# Side-chain swaps in an antibody Fv against Pcc1

The target is the archaeal transcription factor Pcc1.

Target sequence: MKSISEEKVSGSAMLRLNFASQRRANAAYHALLAEADFSHRGGSIVKLEGKSVVVEINADDPVSLRASLNSYLRLMHIIKSVDQDIG

Starting Fv, with VH and VL each numbered sequentially: VH: QVQLQQSGPELVRPGVSVKISCKGSGYTFTDHIMHWVKQSHAKSLEWIGVFYPGLGAANYNQKFKGRATMTVDKSSSTAYMELARLTSEDSAIYYCARLSPDGGSGNALAYWGQGTSVTVSS VL: DIVLTQSPASLAVSLGQRATISCRASESLLFLFVNDLNWFQQKPGQPPKLLISAATNLVSGVPARFIGSGSGTDFSLNIHPVEEDDTAMYFCQQFHVIPITFGGGTKLEIK

Backbone model:
Amino acid sequence: MKSISEEKVSGSAMLRLNFASQRRANAAYHALLAEADFSHRGGSIVKLEGKSVVVEINADDPVSLRASLNSYLRLMHIIKSVDQDIG
Amino acid sequence: QVQLQQSGPELVRPGVSVKISCKGSGYTFTDHIMHWVKQSHAKSLEWIGVFYPGLGAANYNQKFKGRATMTVDKSSSTAYMELARLTSEDSAIYYCARLSPDGGSGNALAYWGQGTSVTVSS
Amino acid sequence: DIVLTQSPASLAVSLGQRATISCRASESLLFLFVNDLNWFQQKPGQPPKLLISAATNLVSGVPARFIGSGSGTDFSLNIHPVEEDDTAMYFCQQFHVIPITFGGGTKLEIK
Repeated sequence: MKSISEEKVSGSAMLRLNFASQRRANAAYHALLAEADFSHRGGSIVKLEGKSVVVEINADDPVSLRASLNSYLRLMHIIKSVDQDIG
Repeated sequence: QVQLQQSGPELVRPGVSVKISCKGSGYTFTDHIMHWVKQSHAKSLEWIGVFYPGLGAANYNQKFKGRATMTVDKSSSTAYMELARLTSEDSAIYYCARLSPDGGSGNALAYWGQGTSVTVSS
Repeated sequence: DIVLTQSPASLAVSLGQRATISCRASESLLFLFVNDLNWFQQKPGQPPKLLISAATNLVSGVPARFIGSGSGTDFSLNIHPVEEDDTAMYFCQQFHVIPITFGGGTKLEIK
């Protein structure tokens, strides 16, 4: 059970995005959950940690890892552009 | 299932404002970023900006900053884009659009409203 | 702002032949080995329809005769074999940086 699923993970990444408040981080957390593409990855987890959103990506191969990273980073860029305009 | 229904055509005089609506259905409205795009007839599409209901804030293309104002009404799941001080160059079709979690594409604008035609007539 | 230059502005292609539409970016769209370029089809009176994402990814429900290729600054959309239903405007669009920008469009007609 556990060993087989661990053997399928060929790469991992963690992304952390920090915000000025937990309210802002919570808003970003919900956007990432709703708009992220989960169909092309071996697994990803979006977590809310205080004033930060953390994305943990586990992928079956390097192509899937790069696709997942690109998707999350592009969404994070849009979210930060909106968040920074608050003020 | 995701649907974006826009308000109808507008015929206005130069110098006034127009306010376009976009009602989202089939999804959790407050969790998704709304994009706005202008299409001048026979010309390239121009990105106006985005509004995220969860943060209650927008990011505008610098070209439209100061003239475009994006707002939402969360209770009716409706986004608004108001464009001020209209000129004939603002005659265009205006779209709302949203990202899709479509397999493999993830973060591309796959859901579009039907468009709102704005004609600025002198 | 990233400028996308499409060519040709229009083309007419015989039924069953190949159409090739080019898009050149003023700077590289490559990020982490993925190119942030999308292709849209637009028919009169309709909003744009997404065909290709990330330069090469065929969107679900789009026919396999639409093929996106390229990397960095040079991209193409190939349609082979072309069908009557392919008469439309085609746009490239970059999502690499904000502001999001679009190419000027290519009108495709089937003879």

All structures and binding effects described here were predicted by computation, and none was measured.

## 1. VH Y52W and VL L32V

VH Y52, in CDR-H2, lay against the target's helical A27 and A31 and hydrogen-bonded to their backbone. VL L32, in CDR-L1, touched target L69. With both swaps, the modelled interface deteriorated.

Tryptophan reached additional target residues, A28, I79 and V82, but made no backbone hydrogen bonds. Valine only grazed target L73, and VL I98 lost target H77 and I78. The extra aromatic surface apparently did not repay these losses, and the starting design remained the parent.

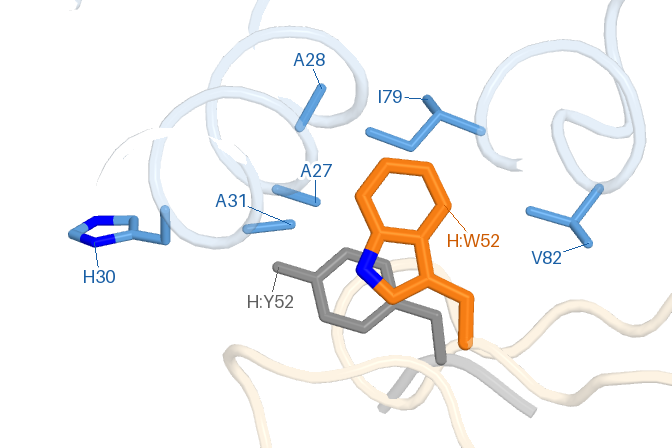
VH Y52W near target A27, A31, I79 and V82, with the old side chain gray, the new one orange and target residues blue. In every panel, a dashed line is a polar contact in that particular model; a bond that most other predictions lack is treated as absent in the text.

## 2. VH D31N and VH Y52L

VH D31, in CDR-H1, rested on target H30, while VH Y52 held the backbone of target A27 and A31. The modelled interface improved, and this variant became the parent.

Asparagine kept the H30 contact without the charge. Leucine gave up tyrosine's hydrogen bonds and settled against target V82. A compact aliphatic group may suit this nonpolar patch, or removing an acid near target E35 may have helped; the pair did not separate these effects.

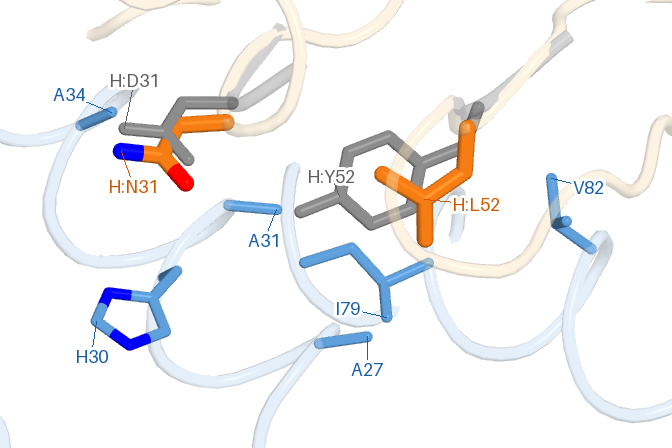
VH Y52L and D31N with target A27, H30, A31 and V82.

## 3. VH N31Q and VL L32R

VH N31 touched target H30, and VL L32 now only skimmed target R66, L69, N70 and L73. Relative to the parent, the modelled interface deteriorated.

Glutamine added a hydrogen bond to H30, while arginine barely reached L69. A positive charge near target R66 could have offset the new bond, though the contacts gave no clear explanation.

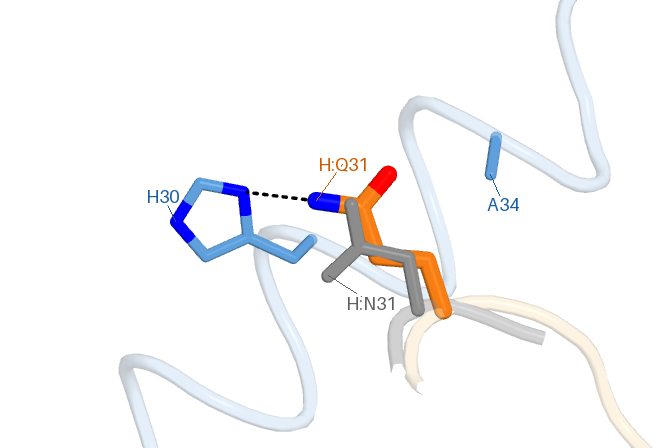
VH N31Q beside target H30 and A34.

## 4. VH A57V and VL F95E

VH A57, in CDR-H2, contacted target I86, and VL F95, in CDR-L3, lay on target I78. A large deterioration of the modelled interface followed.

The variant had no reliable binding arrangement, so its contacts could not be read. Glutamate would be a poor partner for isoleucine's hydrocarbon surface, and branched valine may have crowded the space that alanine occupied.

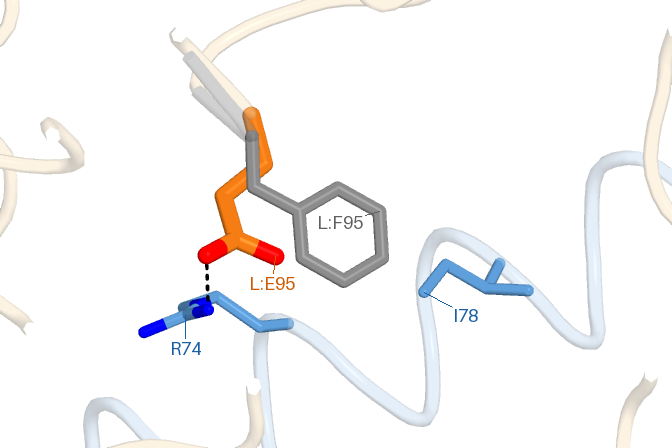
VL F95E with target R74 and I78.

## 5. VH H32E and VH L52F

VH H32, in CDR-H1, leaned on target A34 and E35 and hydrogen-bonded to E35. VH L52 touched target V82. Here the modelled interface deteriorated sharply.

The Fv could not be placed with confidence. Replacing a partner of E35 with another acid probably introduced repulsion, although the rigid phenyl ring at VH 52 may also have fitted poorly.

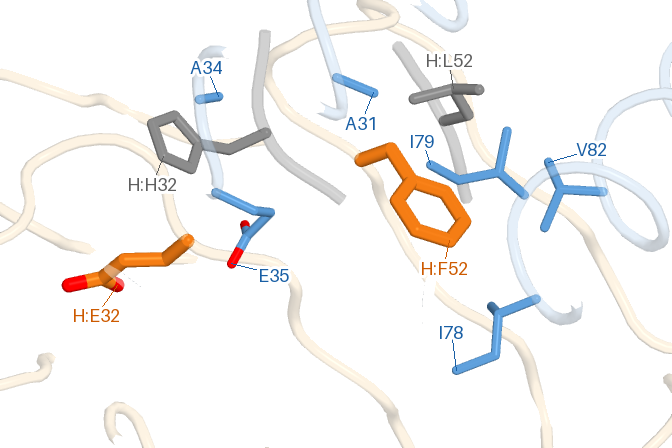
VH L52F and H32E among target A31, A34, E35 and V82.

## 6. VH L55F and VH A57V

VH L55, in CDR-H2, nestled among target R24, A27, D83 and I86, with VH A57 also touching I86. The two swaps caused the modelled interface to deteriorate greatly.

No dependable pose emerged. Both swaps preserved hydrophobicity but added volume beside the same target residue, suggesting that shape was the difficulty.

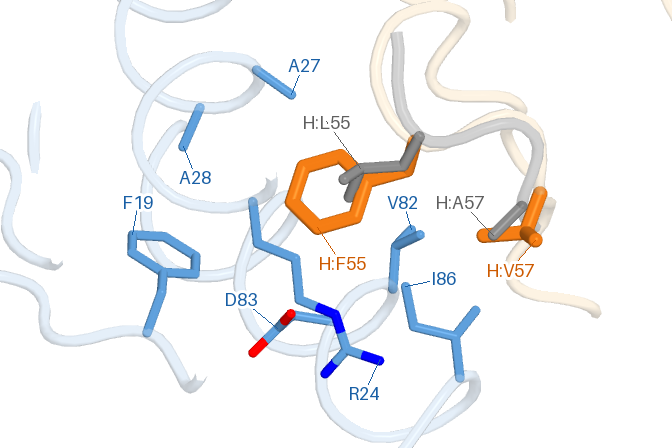
VH L55F and A57V near target R24, A27, D83 and I86.

## 7. VH A57I and VH N59K

VH A57 touched target I86. Farther along CDR-H2, VH N59 lay against target S81 and V82 and hydrogen-bonded to D85 and the S81 backbone. The modelled interface deteriorated severely.

The binding geometry was left uncertain. Lysine could in principle pair with D85, but would hardly reproduce the short amide's bonds. This was also the third failure involving a branched residue at VH 57, which suggested limited room there, although each had a companion swap.

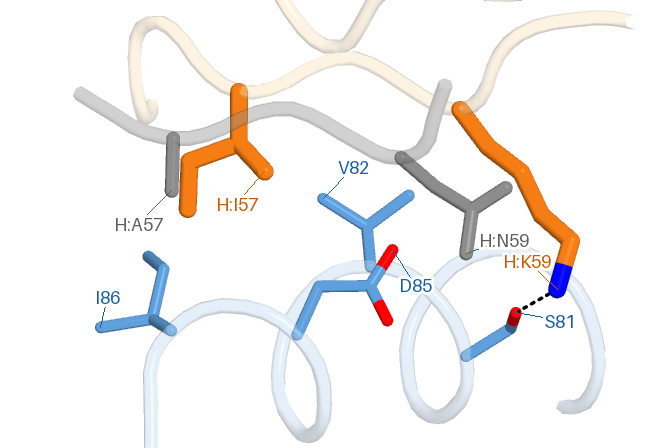
VH N59K and A57I with target S81, V82, D85 and I86.

## 8. VL F33Y and VL D36N

In CDR-L1, VL F33 lay along target R66, and VL D36 formed a salt bridge with target R74. Together the swaps improved the modelled interface, and both were carried forward.

Tyrosine retained the R66 contact. Asparagine rested against R74 and hydrogen-bonded to both it and target N70, while VL F31 gained contact with N70. An amide can donate as well as accept hydrogen bonds, which may suit this polar stretch of helix, but tyrosine's share of the gain was unknown.

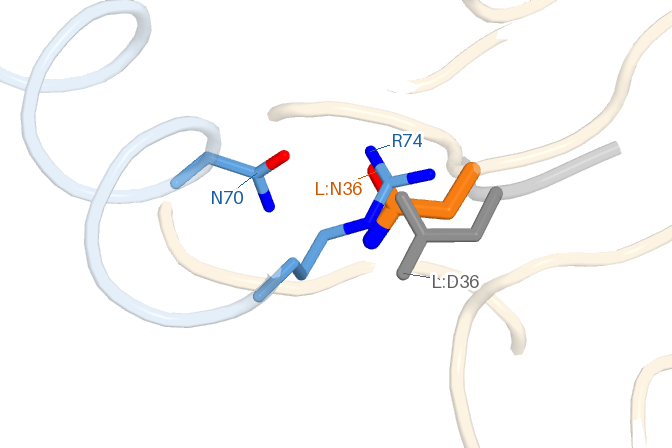
VL D36N beside target N70 and R74.

## 9. VH L55D and VH G104L

VH L55 was surrounded by target R24, A27, V82, D83 and I86, whereas VH G104, in CDR-H3, scarcely met target D37. The result was a steep deterioration of the modelled interface.

Aspartate retained only A27, and the new leucine merely brushed target A67. Losing leucine's broad packing, and placing an acid near D83, probably cost much more than the swap in CDR-H3 could return.

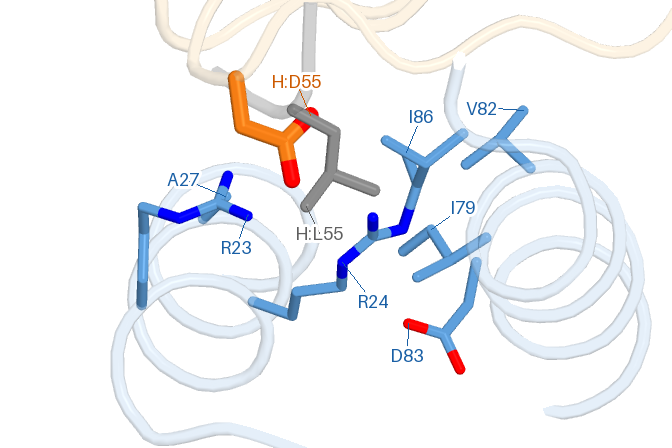
VH L55D among target R24, A27, V82, D83 and I86.

## 10. VH A57G and VH G104F

VH A57 touched target I86, and VH G104 sat at the fringe of target D37. The modelled interface improved, making this variant the parent.

Glycine barely contacted target V82 and I86, but phenylalanine packed against the target's loop residues F38 and R41 and helical A67. New hydrogen bonds joined the backbones of VH P101 and target D37, and the VH G106 backbone to target R74. The ring plausibly anchored CDR-H3 on previously unused surface, though glycine may also have eased the fit of CDR-H2.

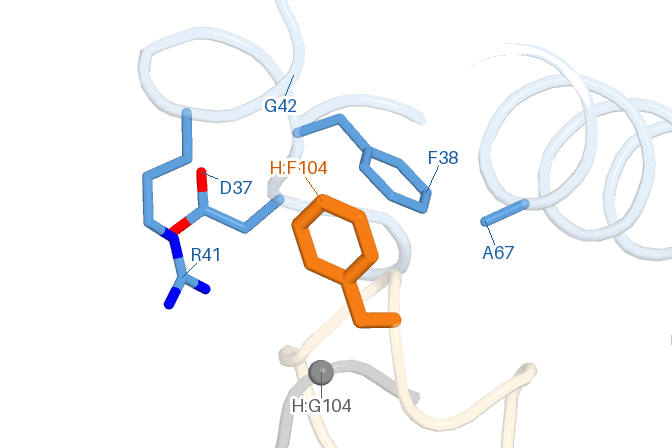
VH G104F with target D37, F38, R41 and A67.

## 11. VH L99R and VL Y33L

VH L99, in CDR-H3, rested on target E35, and VL Y33 on target R66. With these swaps the modelled interface deteriorated.

Arginine formed a salt bridge with E35 and a hydrogen bond to its backbone, and leucine still touched R66. However, VH G106 and N107 lost their hydrogen bonds to target R74, which engaged VL H96 instead, and N107 also lost its bond to target S71. The new ion pair may have come at the expense of this network.

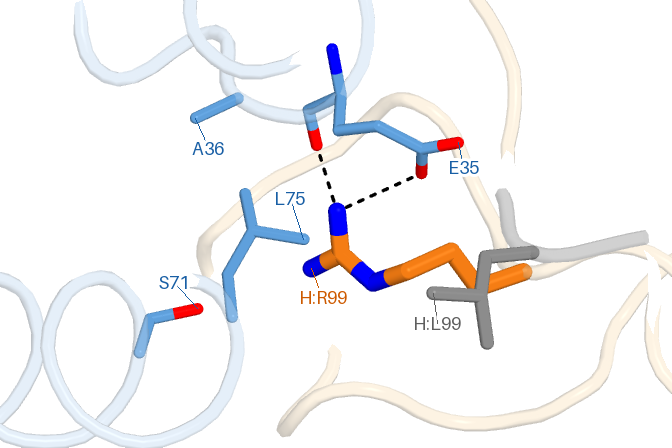
VH L99R near target E35, A36, S71 and L75.

## 12. VH N107Y and VL I98S

VH N107, in CDR-H3, hydrogen-bonded to target S71 and R74 and touched L75. VL I98, in CDR-L3, covered target H77 and I78. The modelled interface deteriorated against the parent.

Tyrosine lay on R74, L75 and I78 without asparagine's hydrogen bonds, and serine kept no stable contact. Each swap removed a well-matched interaction, so either could have been responsible.

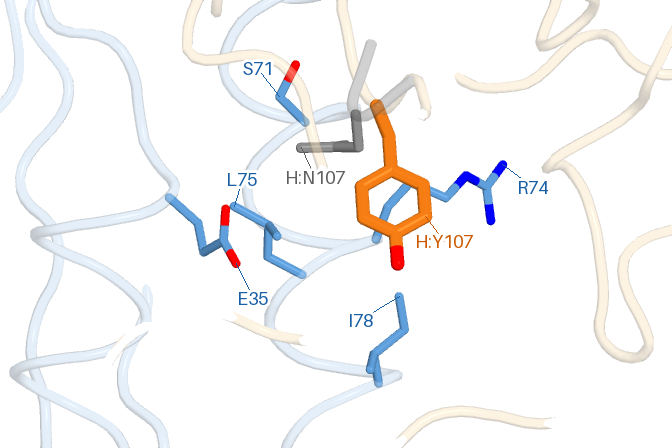
VH N107Y with target S71, R74, L75 and I78.

## 13. VH L52K and VH G106H

VH L52 now sat between target A31 and I79, and the VH G106 backbone bonded to target R74. The deterioration of the modelled interface was large.

No trustworthy pose remained. Lysine would bring charge into a nonpolar patch, while histidine might obstruct the close backbone approach that glycine allowed.

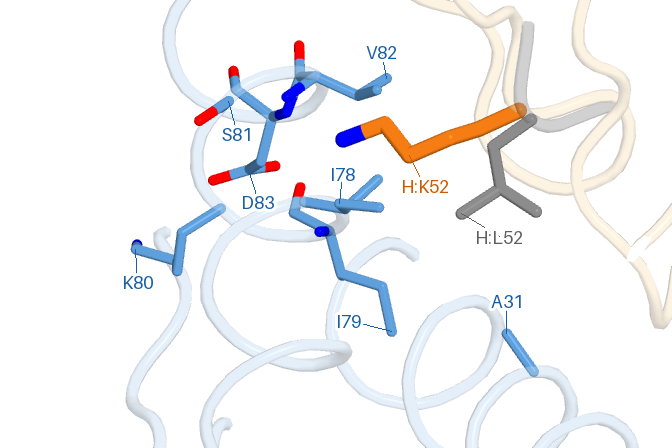
VH L52K laid onto the parent's pose, near target A31, I78, I79 and V82.

## 14. VH G103P and VL N36D

VH G103, in CDR-H3, lightly touched target A36, D37, F38 and S71. VL N36 lay against target R74 and hydrogen-bonded to it. This pairing made the modelled interface deteriorate markedly.

Proline contacted F38 and aspartate restored the R74 salt bridge, but VH L99 lost target E35 and VL F31 lost its packing against target N70. Proline's restricted backbone may have strained CDR-H3; the contacts alone did not explain so large a decline.

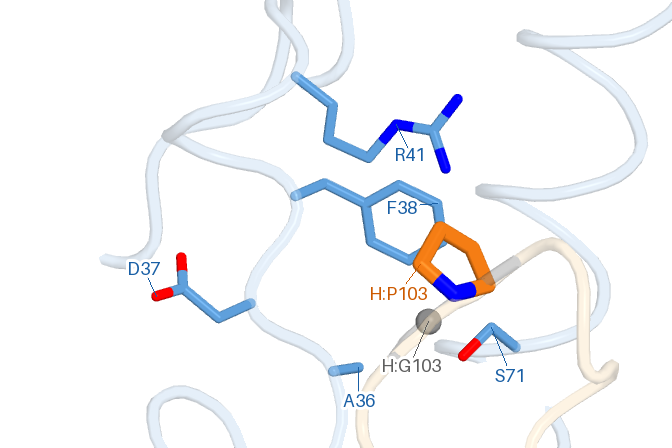
VH G103P beside target A36, D37, F38 and S71.

## 15. VH L52Y and VH G57K

VH L52 contacted target A31 and I79, while VH G57 hardly touched target V82 and I86. The modelled interface deteriorated.

Tyrosine recovered its bonds to the backbone of target A27 and A31, but lysine came close to the similarly charged target R24. Hydrogen bonds from VH N59 to target D85 and from VH N107 to target S71 disappeared. Repulsion and crowding were plausible causes, consistent with the earlier setbacks involving larger residues at VH 57.

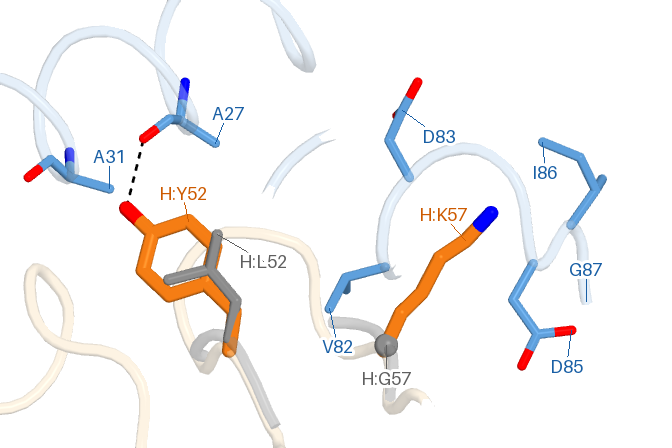
VH L52Y and G57K with target A27, A31, V82, D85 and I86.

## 16. VH N31S and VL N36D

VH N31 rested on target H30, and VL N36 bonded to target R74. The swaps led to a deterioration of the modelled interface.

Serine barely reached H30 and its neighbors. Aspartate made the R74 salt bridge and bonded to target N70, yet VH G106 lost its bond to R74. Both returns to aspartate thus fared worse, hinting that the neutral amide fitted the surrounding network better, though neither was tested alone.

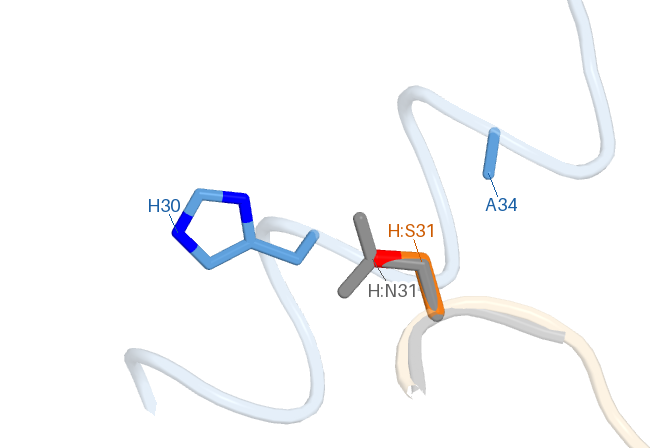
VH N31S near target H30 and A34.

## 17. VH H32S and VH A58S

VH H32 lay against target A34 and E35, and VH A58, in CDR-H2, only grazed target V82 and D85. Compared with the parent, the modelled interface deteriorated.

Both serines made only marginal contact, and VH L99 lost E35. Since little changed at VH 58, removing the histidine ring was the likelier cause.

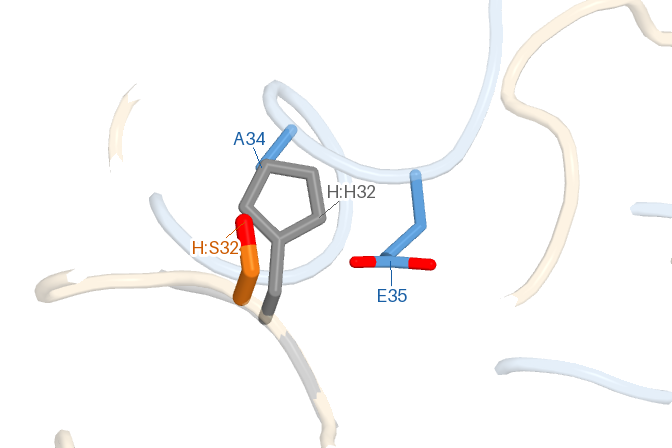
VH H32S beside target A34 and E35.

## The resulting design

Variant 10 was the best overall, carrying VH D31N, Y52L, A57G and G104F with VL F33Y and D36N. Its modelled interface was confidently placed and greatly improved over the start.

Final sequence: VH: QVQLQQSGPELVRPGVSVKISCKGSGYTFTNHIMHWVKQSHAKSLEWIGVFLPGLGGANYNQKFKGRATMTVDKSSSTAYMELARLTSEDSAIYYCARLSPDGFSGNALAYWGQGTSVTVSS VL: DIVLTQSPASLAVSLGQRATISCRASESLLFLYVNNLNWFQQKPGQPPKLLISAATNLVSGVPARFIGSGSGTDFSLNIHPVEEDDTAMYFCQQFHVIPITFGGGTKLEIK

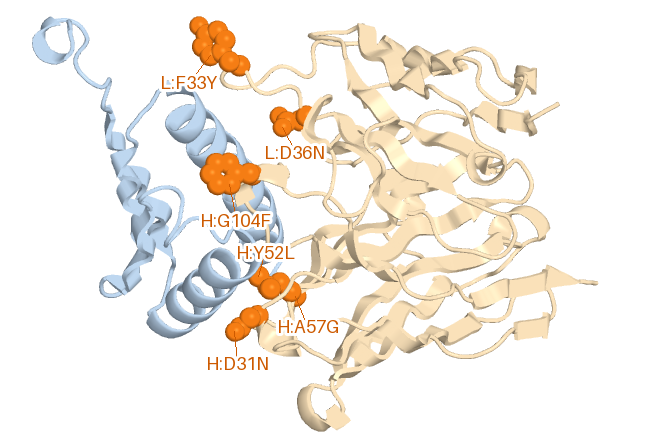
The final complex, with the target pale blue, the Fv pale orange and side chains that differ from the start as orange spheres.

## What Pcc1 asks of a binder

Because swaps came in pairs, preferences at single positions remain inferences. The predictions favored leucines at VH 52 and 55 against the target surface formed by A27, A31, I79, V82 and I86, with very little bulk at VH 57. They also favored an aromatic ring at VH 104 against target F38, R41 and A67, and nonpolar VL F95 and I98 over target I78.

Among polar contacts, the predictions favored short, neutral amides: VH N31 at target H30, VH N59 at D85, VH N107 at S71 and R74, and VL N36 at R74. VH H32 and L99 packed against target E35, VL Y33 covered target R66, and the best design retained glycines at VH 103 and 106.

The predictions disfavored charges on nonpolar patches, like charges near target E35 or R24, added bulk in CDR-H2 and serines in place of packing side chains. An extra salt bridge or hydrogen bond was no guarantee of better predicted binding, particularly when the existing bonds around target R74 were lost.